Client: The target is a bacterial response regulatory domain-containing protein, with this sequence: MNTALPILLIEDNPMDVDLTRRAFIRHNLAYPLEVLRDGQEALDFIAGRRAGEPVPSVILLDLKLPKVSGLDVLRAIRAHPDLGTVPVVVLTSSADDGDVHQAYKLGANSYILKSVDFEKFIDVARQIELYWTVLNTPGFSKRV

The starting binder is an antibody Fv: VH: QVQLQESGPGLVKPSQTLSLTCSFSGFSRSDLDAPVGWIRQPSGKGLEWLAYILSGDRKSYNPSLKSRLTISKDTSKNQVSLKITSVTAADTAVYFCARIVSYSDVYWGQGTLVTVSS VL: DIQMTQSTSSLSASVGDRVTITCRASQRINDKLAWYQQKPGKAVKLLIYYASSLASGVPSRFSGSGSGTDYTLTISSLQQEDFATYFCQQFRSGTQTFGQGTKLEIK

Here is the predicted structure of the unmutated complex.
């Protein structure tokens, strides 16, 4: 069995990507990180998936993407037959609660404020791993 | 306690290649791969971003200068270098390096003056 | 390429004044804006990141505000050490760009 399903990061800013990668390394997160750099790459990724292809363990989604908005990407994720149930965590720097509120209406699971300092971002990144590990434990769905 | 120090030639003749080096001290081990950028400021003018190098050696260049710029990292020496080819008087500036540990933790060197003159 | 414009190149003010410095982006930058202070002979200092968050060690008289394309740095009660040049910088895109700077001079 492959070790871990990847975490999918949808983020256009290479500095934000770099900060996320370095936070994962600091917390010894074993998950591979796959990156899509704009909303159109995200739509192409979604459209190009084959039936039964392994899904990401969690999607980290920046709402403020070029070409296609993150809200439209989220809508496409939730409409997809295989990706529609993958946990989505919104990345936001915004004090604009409207975007976060709209993302929850579209089925986002939680959010991370990127405006917090680096150490707080690391703590949130560790919670993503714990959340996924607890909620997506394979092979056991029934207790006797 | 962290320090960045730019090192450069001071004076360069037109058409030559300008080489700059940034040296680091005092950074924690987990910050040694944080992004490094080069910024310049001509006398009496604003700041102009030139290039940066990310962890994993991905590079980004100012598009207006890209054909003349090369950024590189030497991990054994804990240094980041910038080369600018075919310099002219317009390249006379104070050159700064900066390390971006996070958006709240950005550290700059003091700058080094480079003059392009015949 | 996102251009940053500081329409005022210099301001004159007295100690104790409230000062505002403005910065405009050519497109929305999602609060990915920093403010820097530059004094001759000193390292450039980060004041504000993510448009409104105060950097460590920066006095509380400094504040940032704004959203979308229009951003403001405010000094609530100007001190002698605050006479400097102030730059905004966007980090929304992979290309970082700076405003032209606003020099704050003693009146």
């Amino acid at each position: 069995m492959n070790t871990a399903l990847p975490i999918l990061l949808i983020e256009d800013n290479p500095m934000d990507v770099d900060l996320t990668r370095r936070a994962f390394i600091r917390h010894n997160l074993a998950y591979p990180l796959e990156v899509l750099r704009d909303g159109q790459e995200a739509l192409d990724f979604i459209a190009g998936r084959r039936a039964g292809e392994p899904v990401p363990s969690v999607i980290l989604l920046d709402l403020k993407l070029p070409k296609v908005s993150g809200l439209d990407v989220l809508r496409a994720i939730r409409a997809h037959p295989d990706l529609g149930t993958v946990p989505v965590v919104v990345l936001t720097s915004s004090a604009d609660d409207g975007d976060v509120h709209q993302a929850y209406k579209l089925g986002a699971n939680s959010y991370i404020l990127k405006s917090v300092d680096f150490e707080k971002f690391i703590d949130v990144a560790r919670q993503i791993e714990l959340y996924w590990t607890v909620l997506n434990t394979p092979g056991f769905s029934k207790r006797v | 306690q962290v320090q960045l120090q730019e090192s450069g030639p001071g004076l360069v003749k037109p058409s030559q290649t300008l080489s700059l080096t940034c040296s680091f001290s005092g950074f924690s081990r987990s910050d040694l791969d944080a992004p490094v950028g080069w910024i310049r400021q001509p006398s009496g003018k604003g700041l102009e971003w030139l290039a940066y190098i990310l962890s994993g050696d991905r590079k980004s260049y100012n598009p207006s200068l890209k054909s003349r710029l090369t950024i590189s990292k030497d991990t054994s020496k804990n240094q980041v270098s910038l080369k600018i080819t075919s310099v002219t008087a317009a390249d006379t500036a104070v050159y700064f390096c900066a390390r971006i540990v996070s958006y709240s933790d950005v550290y700059w060197g003091q700058g080094t003056l480079v003059t392009v003159s015949s | 390429d996102i251009q940053m414009t500081q329409s005022t190149s210099s301001l004159s003010a007295s100690v104790g004044d409230r000062v505002t410095i403005t910065c405009r982006a050519s497109q929305r930058i999602n609060d990915k804006l920093a403010w820097y202070q530059q004094k001759p002979g000193k390292a450039v200092k980060l004041l504000i990141y993510y448009a409104s968050s105060l950097a460590s060690g920066v006095p509380s008289r400094f504040s940032g505000s704004g959203s979308g394309t229009d951003y403001t740095l405010t000094i609530s009660s100007l001190q002698q050490e605050d006479f400097a040049t102030y730059f905004c910088q966007q980090f929304r895109s992979g290309t970082q760009t700076f405003g032209q700077g606003t020099k704050l001079e003693i009146k």

Where does it sit?

Consultant: In the model, the heavy chain (HC) covers a helical stretch that includes target M15, D16, D18, L19, R22 and R26. The light chain (LC) reaches the loops around target D12, N13, K64, S93 and K114. Numbering is sequential along each chain. All structures and binding outcomes here are computed predictions, and none has been measured. Each candidate is compared with the parent, the best design so far.

Client: What happens with HC D31->S, in CDR-H1?

Consultant: This candidate is expected to be a weaker binder. The aspartate forms salt bridges with target R22 and R26. The serine variant has no reliable pose, but losing a negative charge beside two arginines is a plausible cost. The parent stays.

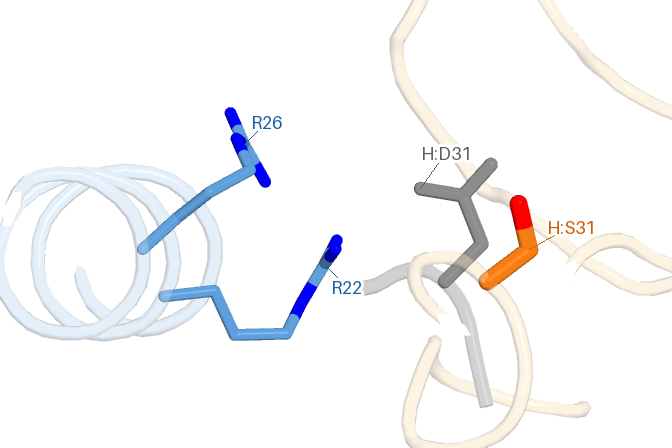
HC D31->S beside target R22 and R26, with the old side chain in gray, the new one in orange and target residues in blue. Here and below, any dashes link polar atoms that lie close in one sampled model; the discussion ignores those that don't recur across predictions.

Client: And LC K32->T, in CDR-L1?

Consultant: Predicted binding is about the same, so the lysine stays. It forms salt bridges with target E11, D16 and D62, though it also lies near the positive target K114. Threonine makes no consistent contact. Elsewhere, LC Y49 gains packing against target S115 and LC S93 a hydrogen bond to target D12, while HC Y103 loses its bond to the backbone of target D16. These gains and losses may cancel.

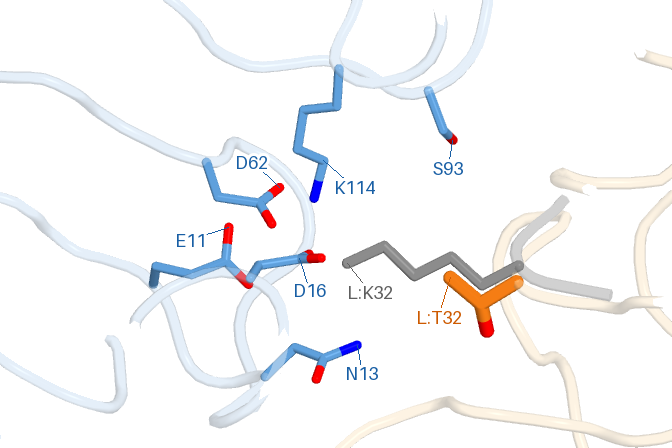
LC K32->T with target E11, D16, D62 and K114.

Client: How does HC S55->R, in CDR-H2, fare?

Consultant: A weaker binder is expected. Serine hydrogen-bonds to target D18 through both backbone and side chain, and rests against target R22. Where arginine would settle is uncertain, but it probably fits this close spacing poorly and brings positive charge near target R22.

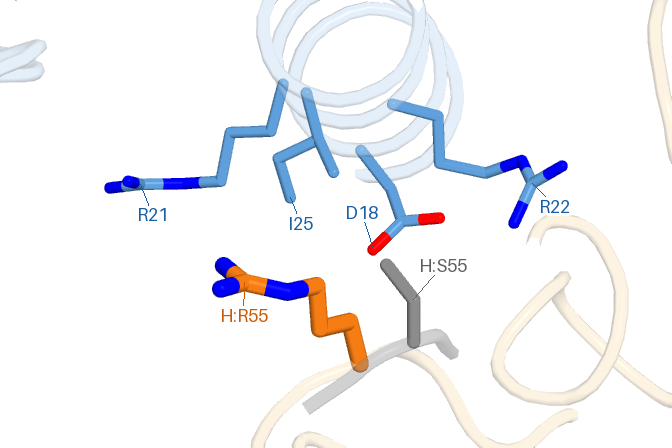
HC S55->R with target D18, R21, R22 and I25.

Client: What about HC Y103->G, in CDR-H3?

Consultant: That is expected to be a far weaker binder. Tyrosine lies against target M15, D16 and L19, and hydrogen-bonds to both the side chain and backbone of D16. The variant cannot be placed with confidence, but removing the whole side chain presumably leaves this patch of helix uncovered.

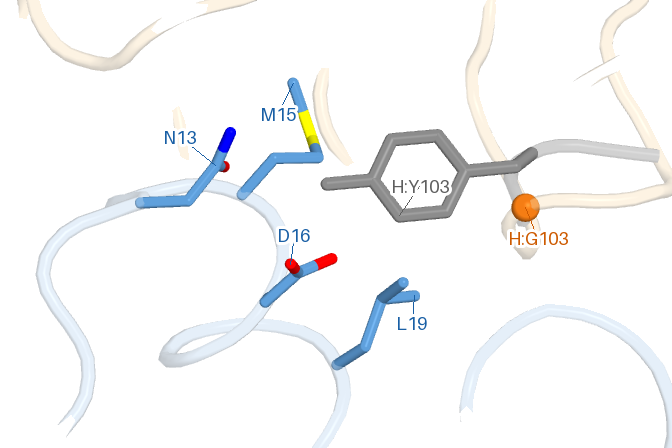
HC Y103->G with target N13, M15, D16 and L19.

Client: And HC Y103->L?

Consultant: Again the prediction is a far weaker binder, with no dependable pose. Leucine could in principle suit target M15 and L19, but it lacks tyrosine's reach, flat ring and hydroxyl. Hydrophobic character alone seems insufficient, and the parent keeps its tyrosine.

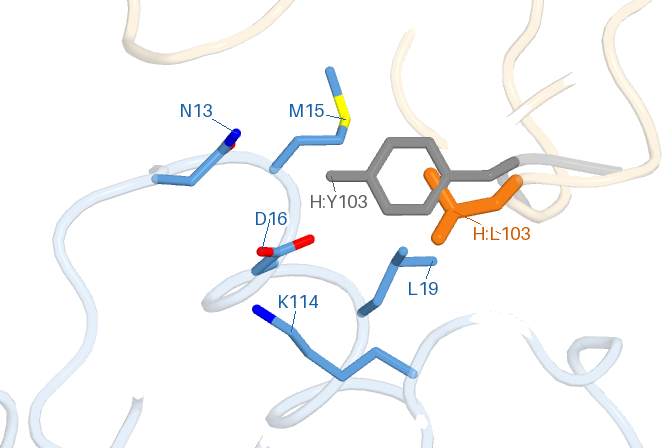
HC Y103->L, laid onto the parent's pose, with target M15, D16 and L19.

Client: What does LC R92->L do in CDR-L3?

Consultant: It leaves expected binding essentially unchanged and is not carried forward. Arginine makes a salt bridge with target D12 and a hydrogen bond to the backbone of target K64. Leucine gives up both, and HC Y103 loses its bond to the backbone of target D16. The bond from this position's own backbone to target N13 survives, which may explain the tolerance.

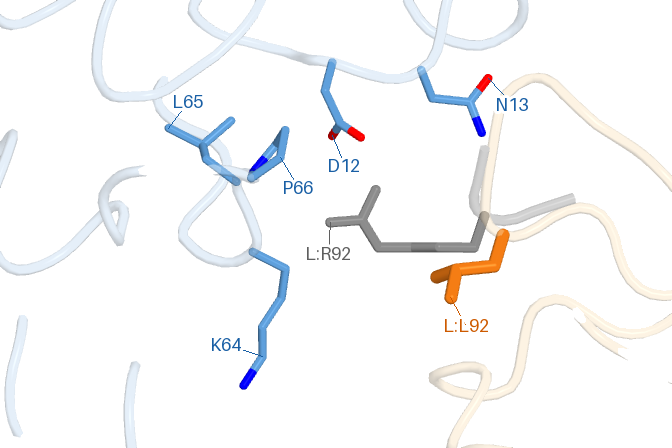
LC R92->L with target D12, N13, K64 and L65.

Client: How about HC P35->Y, in CDR-H1?

Consultant: The candidate is expected to be a much weaker binder. Proline fits against target M15 and D18. The variant's pose is unresolved, but a large aromatic ring may crowd the helix, and the loop also loses proline's backbone constraint.

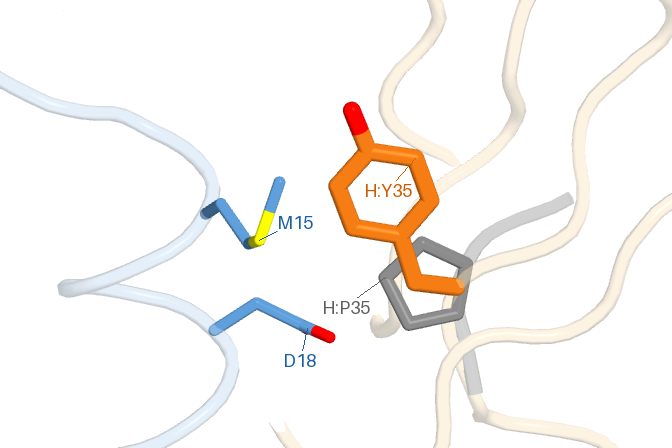
HC P35->Y with target M15 and D18.

Client: And HC R58->Y, in CDR-H2?

Consultant: This mutation is predicted to give a weaker binder, so arginine stays. It has no persistent target contact in the parent, and the tyrosine variant has no trustworthy pose. The contacts do not explain this result.

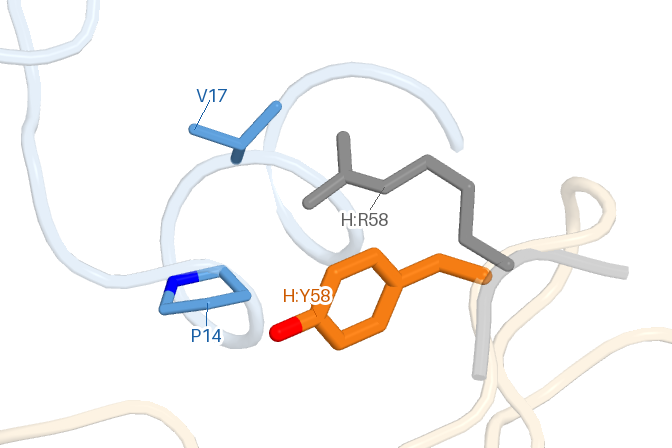
HC R58->Y with target P14 and V17.

Client: What comes of HC P35->L?

Consultant: It is expected to be a weaker binder, though the drop is smaller than with tyrosine. Its placement is also uncertain. Both replacements are larger than proline, and the larger fares worse, which suggests limited room against target M15 and D18. The starting design remains the parent.

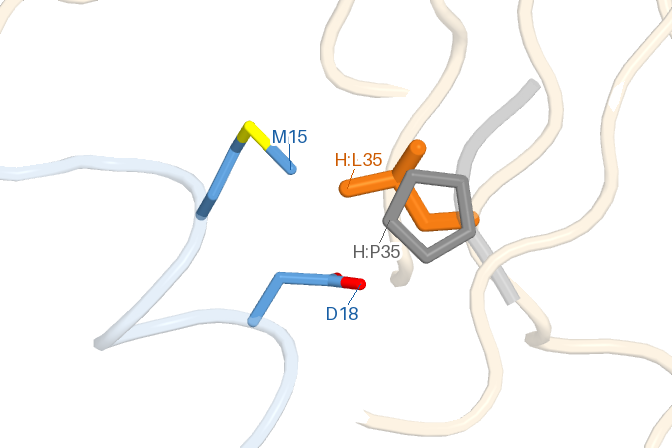
HC P35->L with target M15 and D18.

Client: What about its neighbor, HC A34->P?

Consultant: This one is expected to be a stronger binder and becomes the parent. Alanine only grazes target R22, whereas proline packs against it, and HC L32 gains contact with target I25. The ring offers more nonpolar surface to the arginine's long side chain, and may also hold CDR-H1 in a shape that suits the helix.

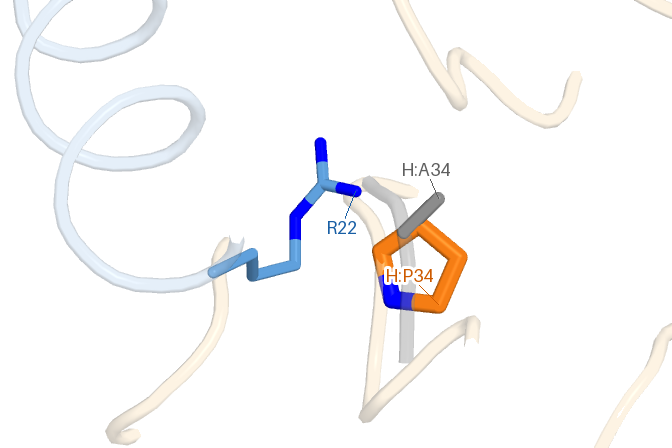
HC A34->P with target R22.

Client: How does LC D31->I, in CDR-L1, compare?

Consultant: A stronger binder is expected, so the mutation joins HC P34 in the parent. Aspartate has no stable target contact, while isoleucine sits against target S93. HC P34 no longer packs against target R22, and LC N30 loses its backbone hydrogen bond to target S93. The new packing, or the removal of an unpaired charge, apparently outweighs those losses.

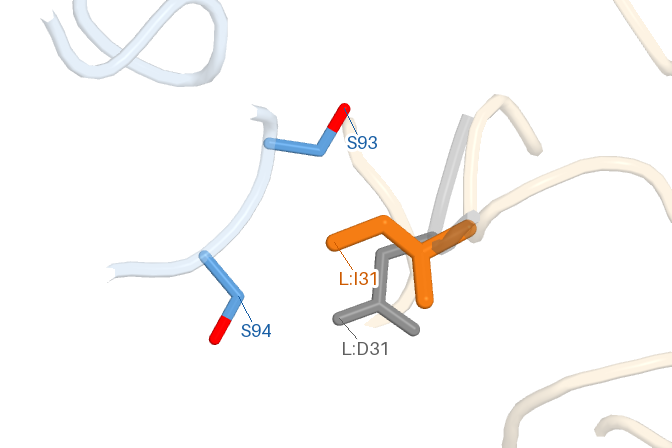
LC D31->I with target S93 and S94.

Client: And HC Y103->F on this parent?

Consultant: It is expected to be a far weaker binder. Here tyrosine still covers target M15, D16 and L19 and hydrogen-bonds to D16. Phenylalanine lacks only the hydroxyl, yet yields no convincing pose. Glycine and leucine lack that group too, so its bond to the target's carboxylate is the likeliest common explanation.

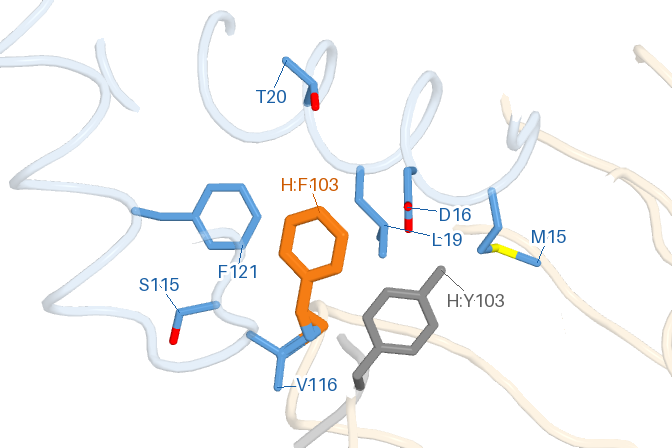
HC Y103->F with target M15, D16, L19 and V116.

Client: What happens with LC F91->Y, in CDR-L3?

Consultant: No real change in binding is predicted, and the parent keeps phenylalanine. Either residue hydrogen-bonds to target N13 through its backbone, and the added hydroxyl finds no partner on the target.

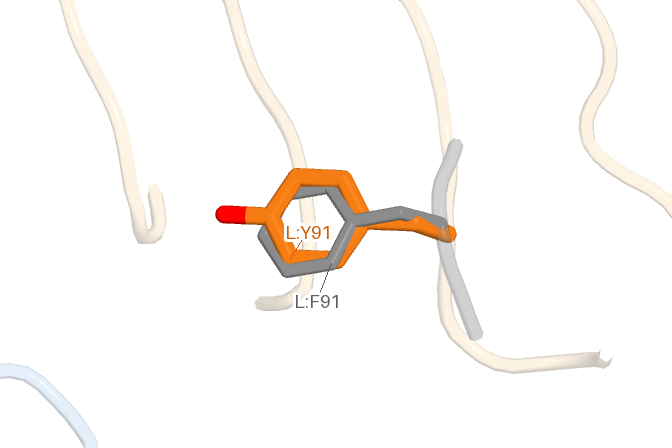
LC F91->Y, with no target residue close enough to be drawn.

Client: And LC N30->D, in CDR-L1?

Consultant: The candidate is expected to be a stronger binder and is carried forward. Asparagine lies against target K64 and hydrogen-bonds to target S93. Aspartate keeps both contacts and restores the backbone bond to S93, while LC K32 regains a salt bridge with target D62 that the parent lacks. A negative charge may suit the neighborhood of target K64, although no salt bridge to it appears. Any repulsion from nearby target D97 seems tolerable.

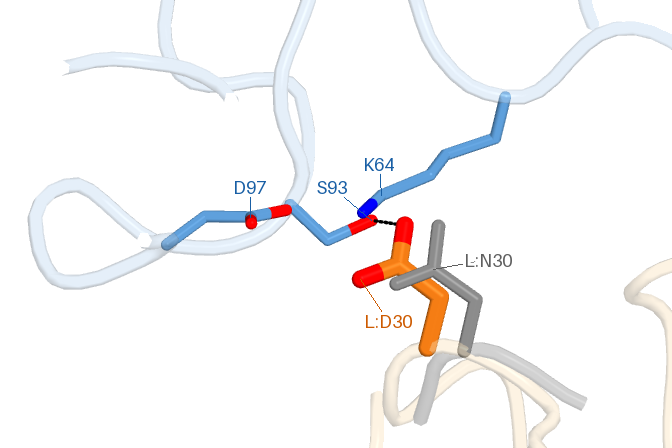
LC N30->D with target K64, S93 and D97.

Client: Which design ranks highest overall?

Consultant: The one combining HC A34->P, LC D31->I and LC N30->D. It is expected to be a far stronger binder than the start, with moderate confidence in its modelled interface. Its sequence is: VH: QVQLQESGPGLVKPSQTLSLTCSFSGFSRSDLDPPVGWIRQPSGKGLEWLAYILSGDRKSYNPSLKSRLTISKDTSKNQVSLKITSVTAADTAVYFCARIVSYSDVYWGQGTLVTVSS VL: DIQMTQSTSSLSASVGDRVTITCRASQRIDIKLAWYQQKPGKAVKLLIYYASSLASGVPSRFSGSGSGTDYTLTISSLQQEDFATYFCQQFRSGTQTFGQGTKLEIK

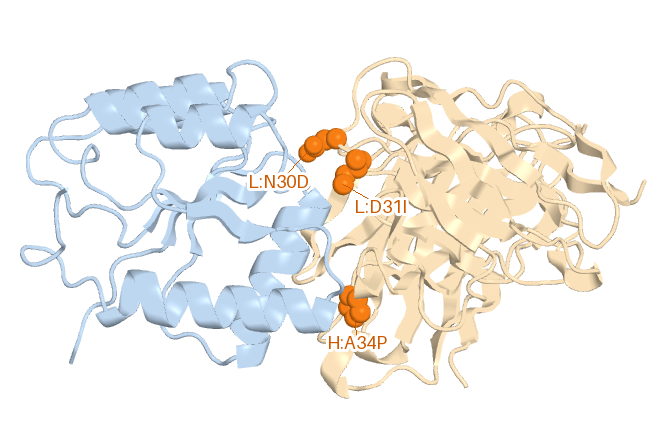
The whole final complex, with the target in pale blue, the binder in pale orange and the side chains that differ from the start as orange spheres.

Client: So what does this target want from a binder?

Consultant: On the helix, the predictions favor tyrosine at HC 103, packing against target M15 and L19 and hydrogen-bonding to target D16. They favor prolines at HC 34 and 35, and a small hydrogen-bonding serine at HC 55 for target D18. HC Y52, L54 and I100 add packing around target P14 and M15, though no candidate varies them. Aspartate is preferred to serine at HC 31, although its salt bridges are absent from the final model, and arginine to tyrosine at HC 58, for unclear reasons.

At the target's loops, the predictions favor aspartate at LC 30, beside target K64 and S93, and a nonpolar isoleucine at LC 31, against target S93. LC 32, 91 and 92 each tolerate the one replacement tried, so a modelled salt bridge need not be essential. The changes to avoid are added bulk at HC 35, a long positive side chain at HC 55 and any loss of the tyrosine at HC 103, even of its hydroxyl alone.